Q: The target is a SEL1-like repeat protein from Arsenophonus nasoniae, possibly just one domain of it: MLKAIDYYDKAYRIGGNKIFAAIDSLFVIYFYGKRGVQQDLNKAKHYIEIAAKNGSQKHQHFLTNWDTHVFLLKTQQGSDKCLEKNRDDPKWVNKCIQRSEKEIAEYIEKNKATQSEKWQENSYQDLSD

The starting design is a 63-residue minibinder: SRRRRLRRFLRKRAEELKEEMKKAKTPEENIRIRFALTQLLTIAQKIPELRDIADFIFDIQAN

The two are predicted to dock like this:
Amino acid sequence: MLKAIDYYDKAYRIGGNKIFAAIDSLFVIYFYGKRGVQQDLNKAKHYIEIAAKNGSQKHQHFLTNWDTHVFLLKTQQGSDKCLEKNRDDPKWVNKCIQRSEKEIAEYIEKNKATQSEKWQENSYQDLSD
Amino acid sequence: SRRRRLRRFLRKRAEELKEEMKKAKTPEENIRIRFALTQLLTIAQKIPELRDIADFIFDIQAN
């Protein structure tokens, strides 16, 4: 496990055509906590930022939506823990599912309000011309 | 039994989400629907007797 991380880190540092593939591998390891490595969202974000700084529009877009990606990850982890407590009971399962659906709906509504405020600010600037 | 009730619940909910997906018009609605389908799939995949339900849910997500 640590050998794979060291390999990808060395490939990234060397650069060239494989920089983004190495970054994606390191991102997955830290974002999800895979291969015996503890989840580390700061390191995961760091690798996305490196790819974005090096001109990758894919990673720039991912970084722009970073908070949404983290929200969905944490919501899925919470859902998995909820479901594991009693996954054979339909009432318990429904409770876990409804909780996650509520969390997502609230997040979506919160983001729409935030984007609406930004849109209003831009419209205000436009109208002042 | 609980397993039979769980099967009915998962199937019914997956069918409802399939219909919602046909009506979804925004990326936000698609995120909600696909997250909910993933939750159902996670349950069904861990229970061997519900493999047919897991396959049904997986097929919904492939579209």
């Amino acid at each position: 496990m640590l050998k794979a991380i060291d390999y990808y880190d060395k490939a990234y540092r060397i650069g060239g055509n494989k920089i983004f593939a190495a970054i994606d591998s390191l991102f997955v390891i830290y974002f999800y906590g895979k291969r015996g490595v503890q989840q580390d969202l700061n390191k995961a974000k760091h690798y996305i930022e490196i790819a974005a700084k090096n001109g990758s529009q894919k990673h720039q877009h991912f970084l722009t939506n970073w908070d949404t990606h983290v929200f969905l990850l944490k919501t899925q982890q919470g859902s998995d823990k909820c479901l594991e407590k009693n996954r054979d009971d339909p009432k318990w399962v429904n409770k876990c599912i409804q909780r996650s659906e509520k969390e997502i709906a609230e997040y979506i509504e919160k983001n729409k309000a935030t984007q609406s405020e930004k849109w209003q600010e831009n419209s205000y600037q436009d109208l002042s011309d | 039994s609980r397993r039979r009730r769980l099967r009915r619940f998962l199937r019914k909910r997956a069918e409802e989400l399939k219909e919602e997906m046909k009506k979804a018009k925004t990326p936000e609605e698609n995120i909600r629907i696909r997250f909910a389908l993933t939750q159902l799939l996670t349950i069904a995949q861990k229970i061997p007797e519900l493999r047919d339900i897991a396959d049904f849910i997986f097929d919904i997500q492939a579209n």

Where do they meet?

A: The binder's first two helices lie against a mostly helical stretch of the target, from Leu72 to Ile108. It offers hydrophobic side chains such as Leu83, Val93 and Ile97 among polar ones, including Asp88 in a loop and Glu101. All structures here, and all verdicts on binding, are computed rather than measured.

Q: What does E28Q+I47F do? The binder's Glu28, in helix 2, rests on the target's Ile108, and its loop residue Ile47 grazes Arg87 and Asp88.

A: It ranks worse, and the starting sequence remains the working design. The mutant has no reliable pose, and neither replacement can be singled out.

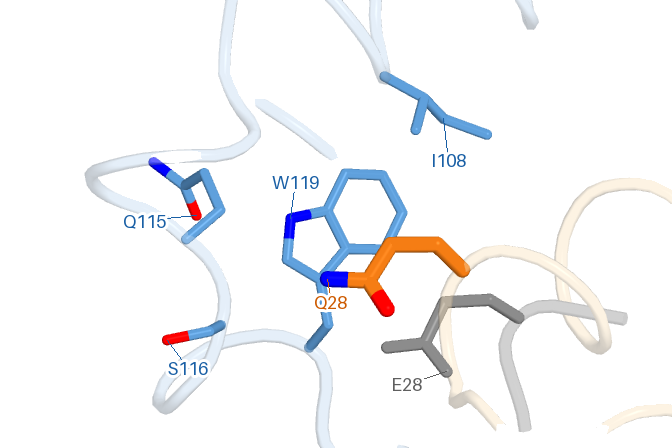
E28Q near Ile108, Gln115 and Trp119, with the old side chain gray, the new one orange and target residues blue. Dashes in these pictures mark polar contacts in a single prediction; a bond that most other predictions lack is treated as absent in the text.

Q: And R2A+K46H? Arg2, in helix 1, skims the target's loop around Asp88, while Lys46, in helix 2, forms a salt bridge with Glu84 and lies against Arg87.

A: That brings a large predicted loss and an uncertain placement. Removing positive charge near acidic target residues may be responsible, at either position or both.

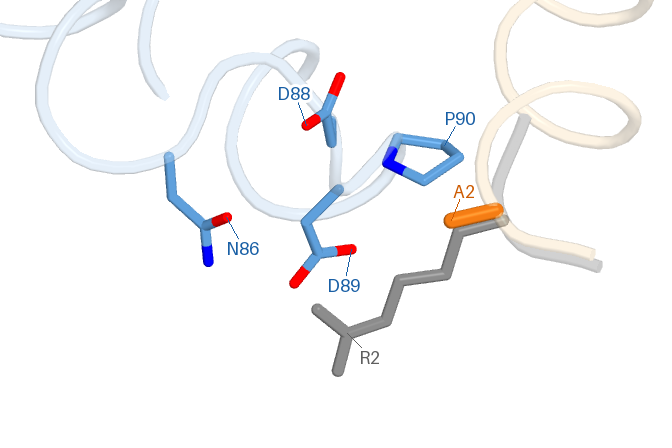
R2A, laid onto the earlier design's pose, near Asn86, Asp88, Asp89 and Pro90.

Q: What about E28Y, at the contact with the target's Ile108?

A: Predicted binding is about unchanged, so Glu28 stays. Tyrosine touches Ile108 and Gln115, while the binder's Phe9 loses touch with Val93. The acidic group seems dispensable here.

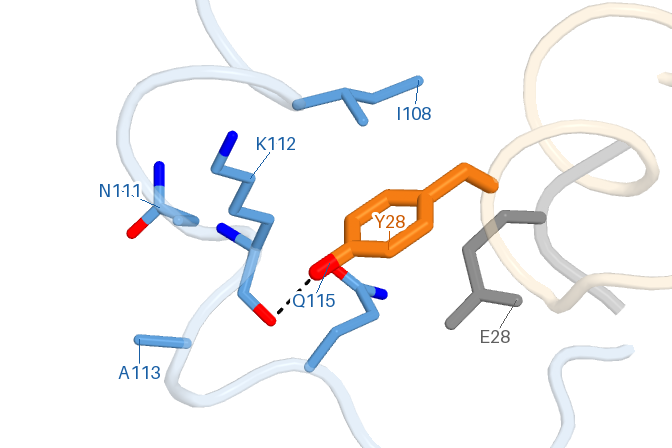
E28Y near Ile108, Lys112 and Gln115.

Q: Ile31, in helix 2, sits against the target's Leu72. How does I31F fare?

A: It is predicted to impair binding, and no dependable pose emerges. The rigid ring may fit beside Leu72 less well than the smaller isoleucine.

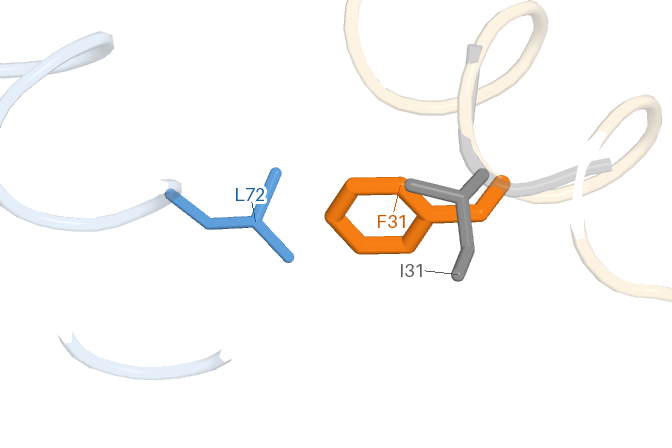
I31F, laid onto the earlier design's pose, beside Leu72.

Q: P27Q+T38R changes helix 2, where Pro27 has no lasting target contact and Thr38 only brushes Gln76. What happens?

A: This mutant ranks better and becomes the working design. Gln27 meets the target's Lys118 and Trp119, and Arg38 lies along Gln76 and hydrogen-bonds to it. Longer side chains plausibly span gaps, though the credit cannot be divided.

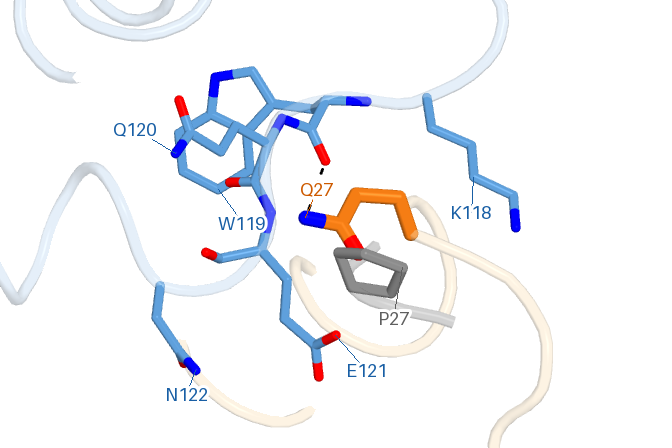
P27Q near Lys118, Trp119 and Gln120.

Q: Ala36, on the same helix, hardly reaches the target's Glu101. What comes of A36T?

A: A predicted gain, and it is carried forward. Threonine contacts Ile97 and hydrogen-bonds to Glu101. The binder's Arg32 also gains a salt bridge to Glu101, and Gln27 reaches Gln115. With both a methyl and a hydroxyl, threonine likely suits this border between hydrophobic and charged surface.

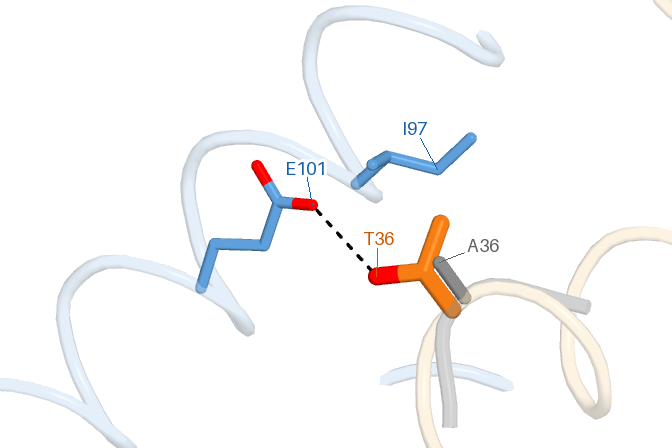
A36T beside Ile97 and Glu101.

Q: Ile43, further along helix 2, nestles against the target's Leu83 and Val93. And I43Q?

A: It ranks about level, so Ile43 remains. Glutamine keeps those contacts and hydrogen-bonds to the backbone of Arg87, with small shifts elsewhere. The new bond may just offset the cost of taking an amide out of water.

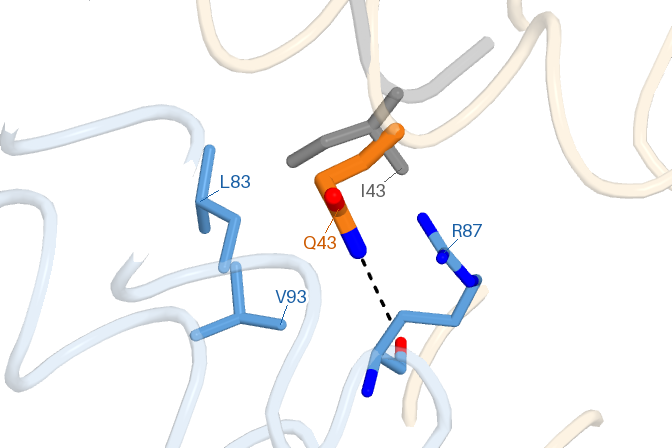
I43Q among Leu83, Arg87 and Val93.

Q: Gln39, in the middle of helix 2, hydrogen-bonds to the target's Ser79 and Ser100 and touches Ile97. What does Q39Y do?

A: The predicted effect is strongly negative, with no trustworthy pose. Tyrosine is probably too broad and stiff for this space between target helices.

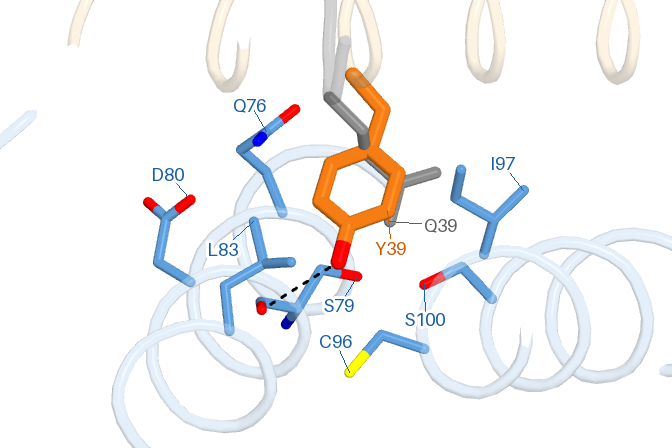
Q39Y near Ser79, Leu83, Cys96, Ile97 and Ser100.

Q: And Q39M, replacing that same serine-bonded glutamine?

A: It is predicted to improve binding and joins the working design. The hydrogen bonds go, but methionine fits against the target's Ser79, Leu83, Cys96 and Ile97. A slender, flexible, nonpolar chain apparently fills this space better than an amide or a ring.

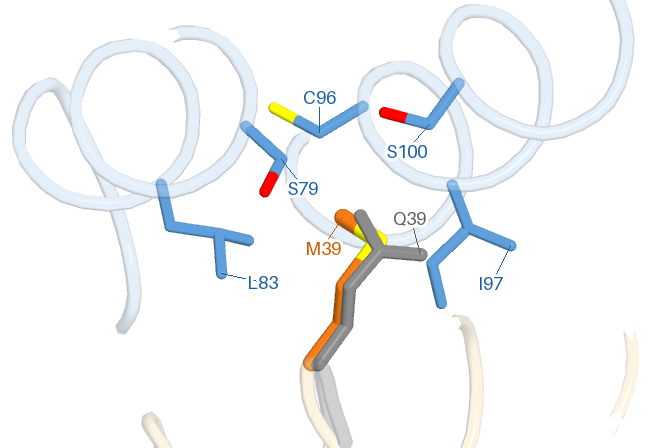
Q39M among Ser79, Leu83, Cys96, Ile97 and Ser100.

Q: Arg2 still only skims the target's Asn86, Asp88 and Asp89. What about R2Y?

A: It ranks far worse and cannot be placed with confidence. Such faint contacts do not explain so large an effect, though attraction between a positive charge and the acidic loop might.

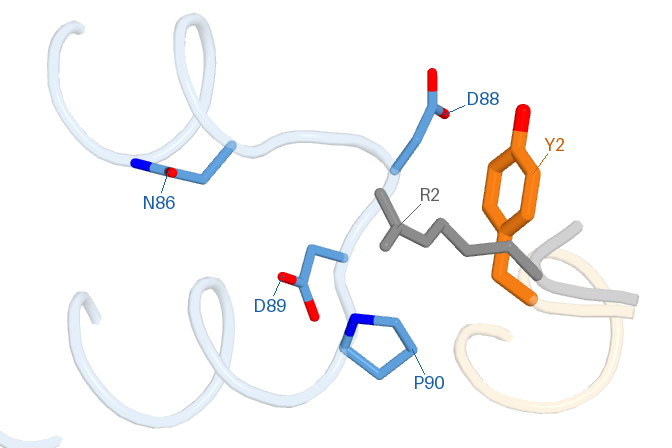
R2Y near Asn86, Asp88, Asp89 and Pro90.

Q: F9L+K12E alters helix 1. Phe9 covers the target's Pro90, Val93, Asn94 and Ile97, and Lys12 has no stable contact. How does it rank?

A: Worse than the working design. Leu9 reaches only Pro90 and Val93, the binder's Thr36 loses Ile97, and Glu12 makes no lasting contact. Reduced coverage is a plausible cause, but two things change at once.

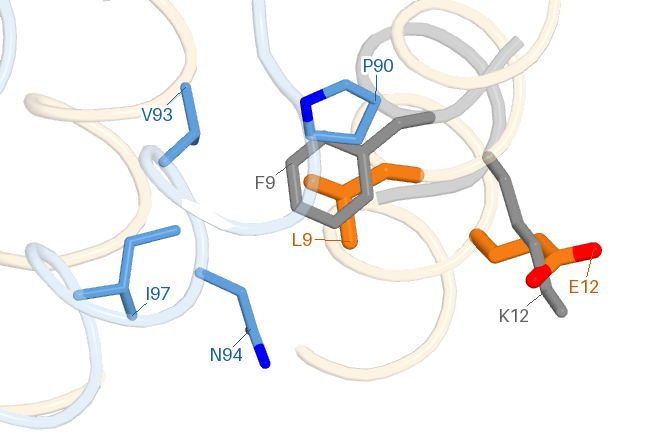
F9L+K12E, with Pro90, Val93, Asn94 and Ile97 of the target.

Q: What does K12E do alone, given that Lys12 has no regular partner on the target?

A: The predicted effect is neutral, and it is not kept. Glu12 also stays clear of the target. This points to F9L as the cause of the pair's predicted loss.

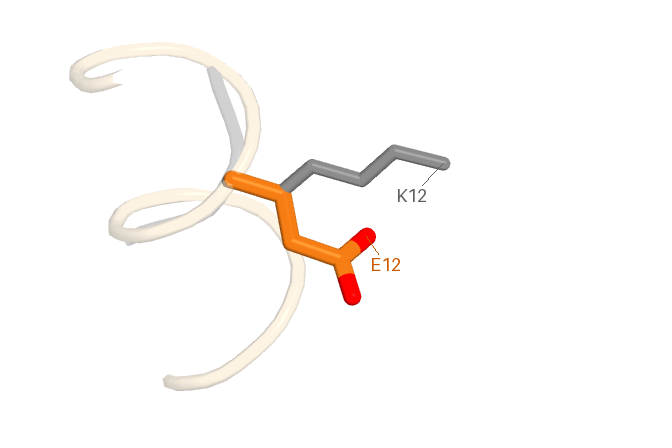
K12E, with no target residue close enough to be drawn.

Q: Leu6, in helix 1, leans on the target's Asp88 and Pro90. And L6I?

A: The ranking hardly moves, so Leu6 stays. Isoleucine has the same partners, and added contacts elsewhere, including a salt bridge from the binder's Arg2 to Asp88, bring no net benefit. Either branched shape seems to serve.

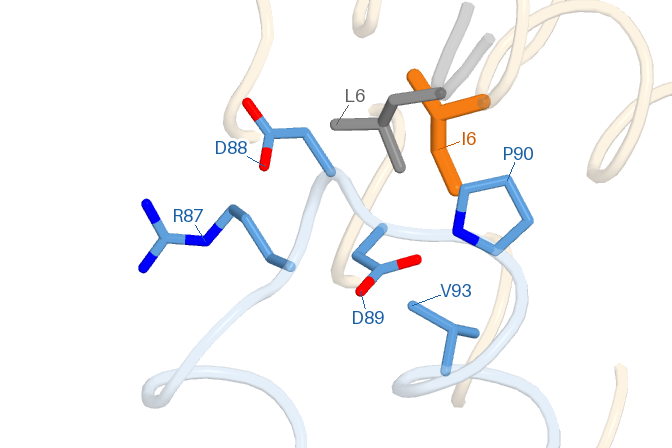
L6I near Asp88, Pro90 and Val93.

Q: In R2K+L40V, Arg2 is the residue skimming the acidic loop, and Leu40, in helix 2, just grazes the target's Ile97. What follows?

A: Predicted binding holds steady, and the working design stands. Lys2 lightly touches Asp88, and Val40 still grazes Ile97. Both keep their chemical character. Lysine's acceptance fits a need for positive charge at position 2, which both alanine and tyrosine lack.

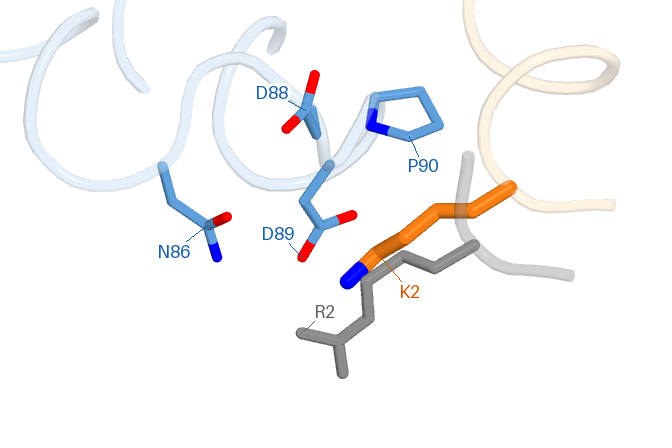
R2K near Asn86, Asp88, Asp89 and Pro90.

Q: What about R13M+F35A? Arg13, in helix 1, forms a salt bridge with the target's Glu101. Phe35, in helix 2, contacts Leu72, Thr75, Gln76, Ser79, Ser100 and Ile104.

A: The predicted loss is large, and the pose is unresolved. Methionine cannot form the salt bridge and alanine cannot fill the ring's space, so either or both could be responsible.

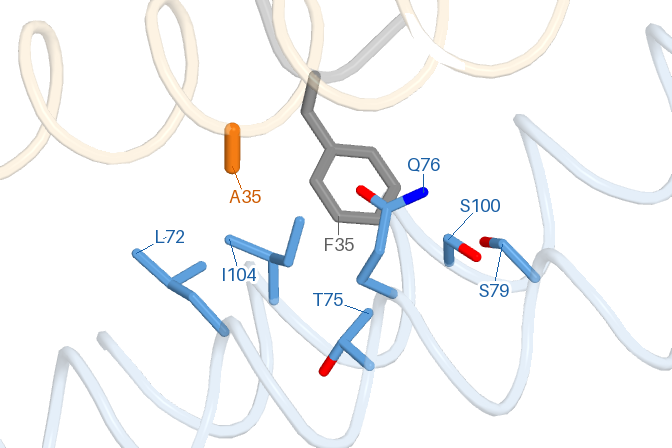
F35A among Leu72, Thr75, Gln76, Ser79, Ser100 and Ile104.

Q: How does L40N fare, at that light contact with the target's Ile97?

A: It ranks far worse, without a credible pose. The contact alone hardly accounts for that. Since valine is tolerated, this position may need a hydrophobic side chain, perhaps to support the binder's own fold.

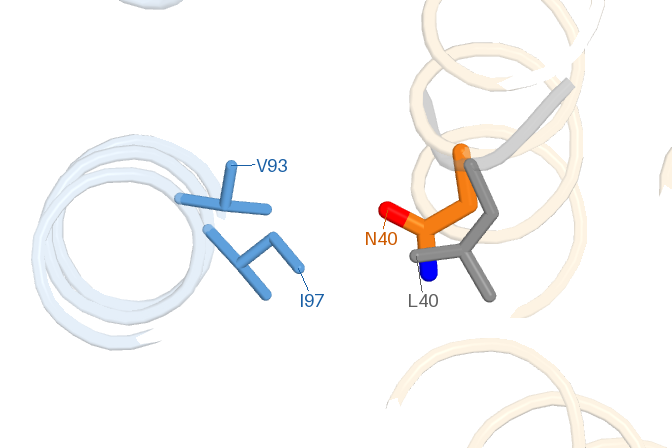
L40N, laid onto the earlier design's pose, near Val93 and Ile97.

Q: And R13D, at the salt bridge to the target's Glu101?

A: It is predicted to impair binding severely, leaving no convincing placement. Aspartate probably replaces attraction to Glu101 with repulsion. Both mutants lacking Arg13 fare badly, consistent with a need for its charge.

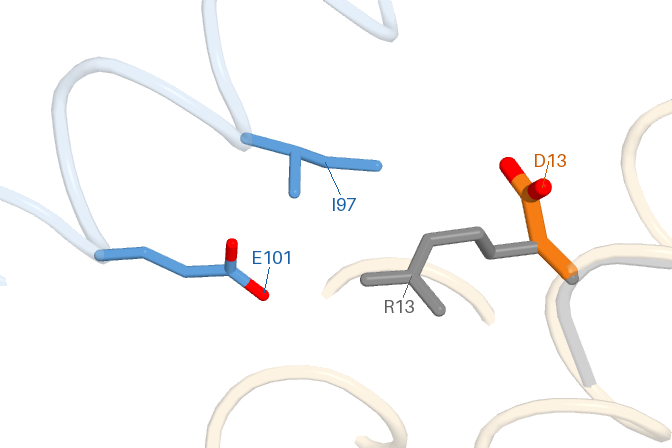
R13D, laid onto the earlier design's pose, near Ile97 and Glu101.

Q: Which design ranks best overall?

A: The one carrying P27Q+A36T+T38R+Q39M, which ranks far better than the start and has a confidently predicted interface. In it, Arg38 also forms a salt bridge with the target's Asp80, while Gln27 retains no steady contact.

Its sequence is: SRRRRLRRFLRKRAEELKEEMKKAKTQEENIRIRFTLRMLLTIAQKIPELRDIADFIFDIQAN

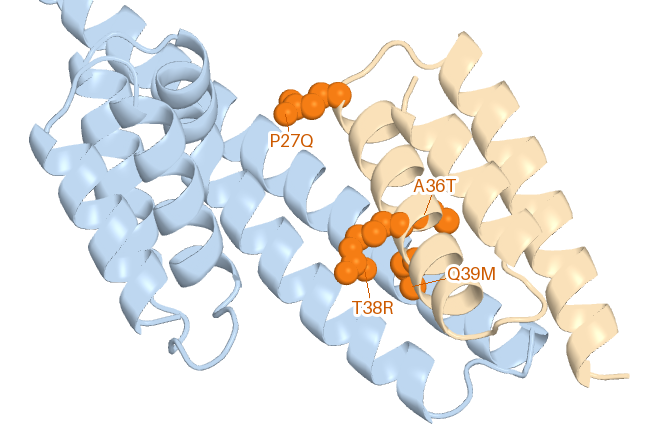
The final complex, with the target pale blue, the binder pale orange and side chains that differ from the start as orange spheres.

Q: What does this target want from a binder?

A: The predictions favor a hydrophobic center with polar partners around it. On the binder, that means flexible Met39 against the target's Leu83, Cys96 and Ile97, and the broad ring of Phe9 across Pro90 to Ile97. Phe35 is extensively packed too, though never changed alone, and Ile31 suits Leu72. Thr36 serves both Ile97 and Glu101.

They also favor positive side chains facing the target's acids: arginine or lysine at binder position 2 near Asp88, and Arg13 at Glu101. Arg3 at Asp88, Arg32 at Glu101 and Arg38 at Gln76 and Asp80 fit that pattern without being tested singly. Positions 6, 12, 28 and 43 accept the single replacements tried.

The predictions argue against aromatic rings at 2, 31 and 39, shrinking Phe9 to leucine, an acid at 13, and polar asparagine in place of a hydrophobic residue at 40.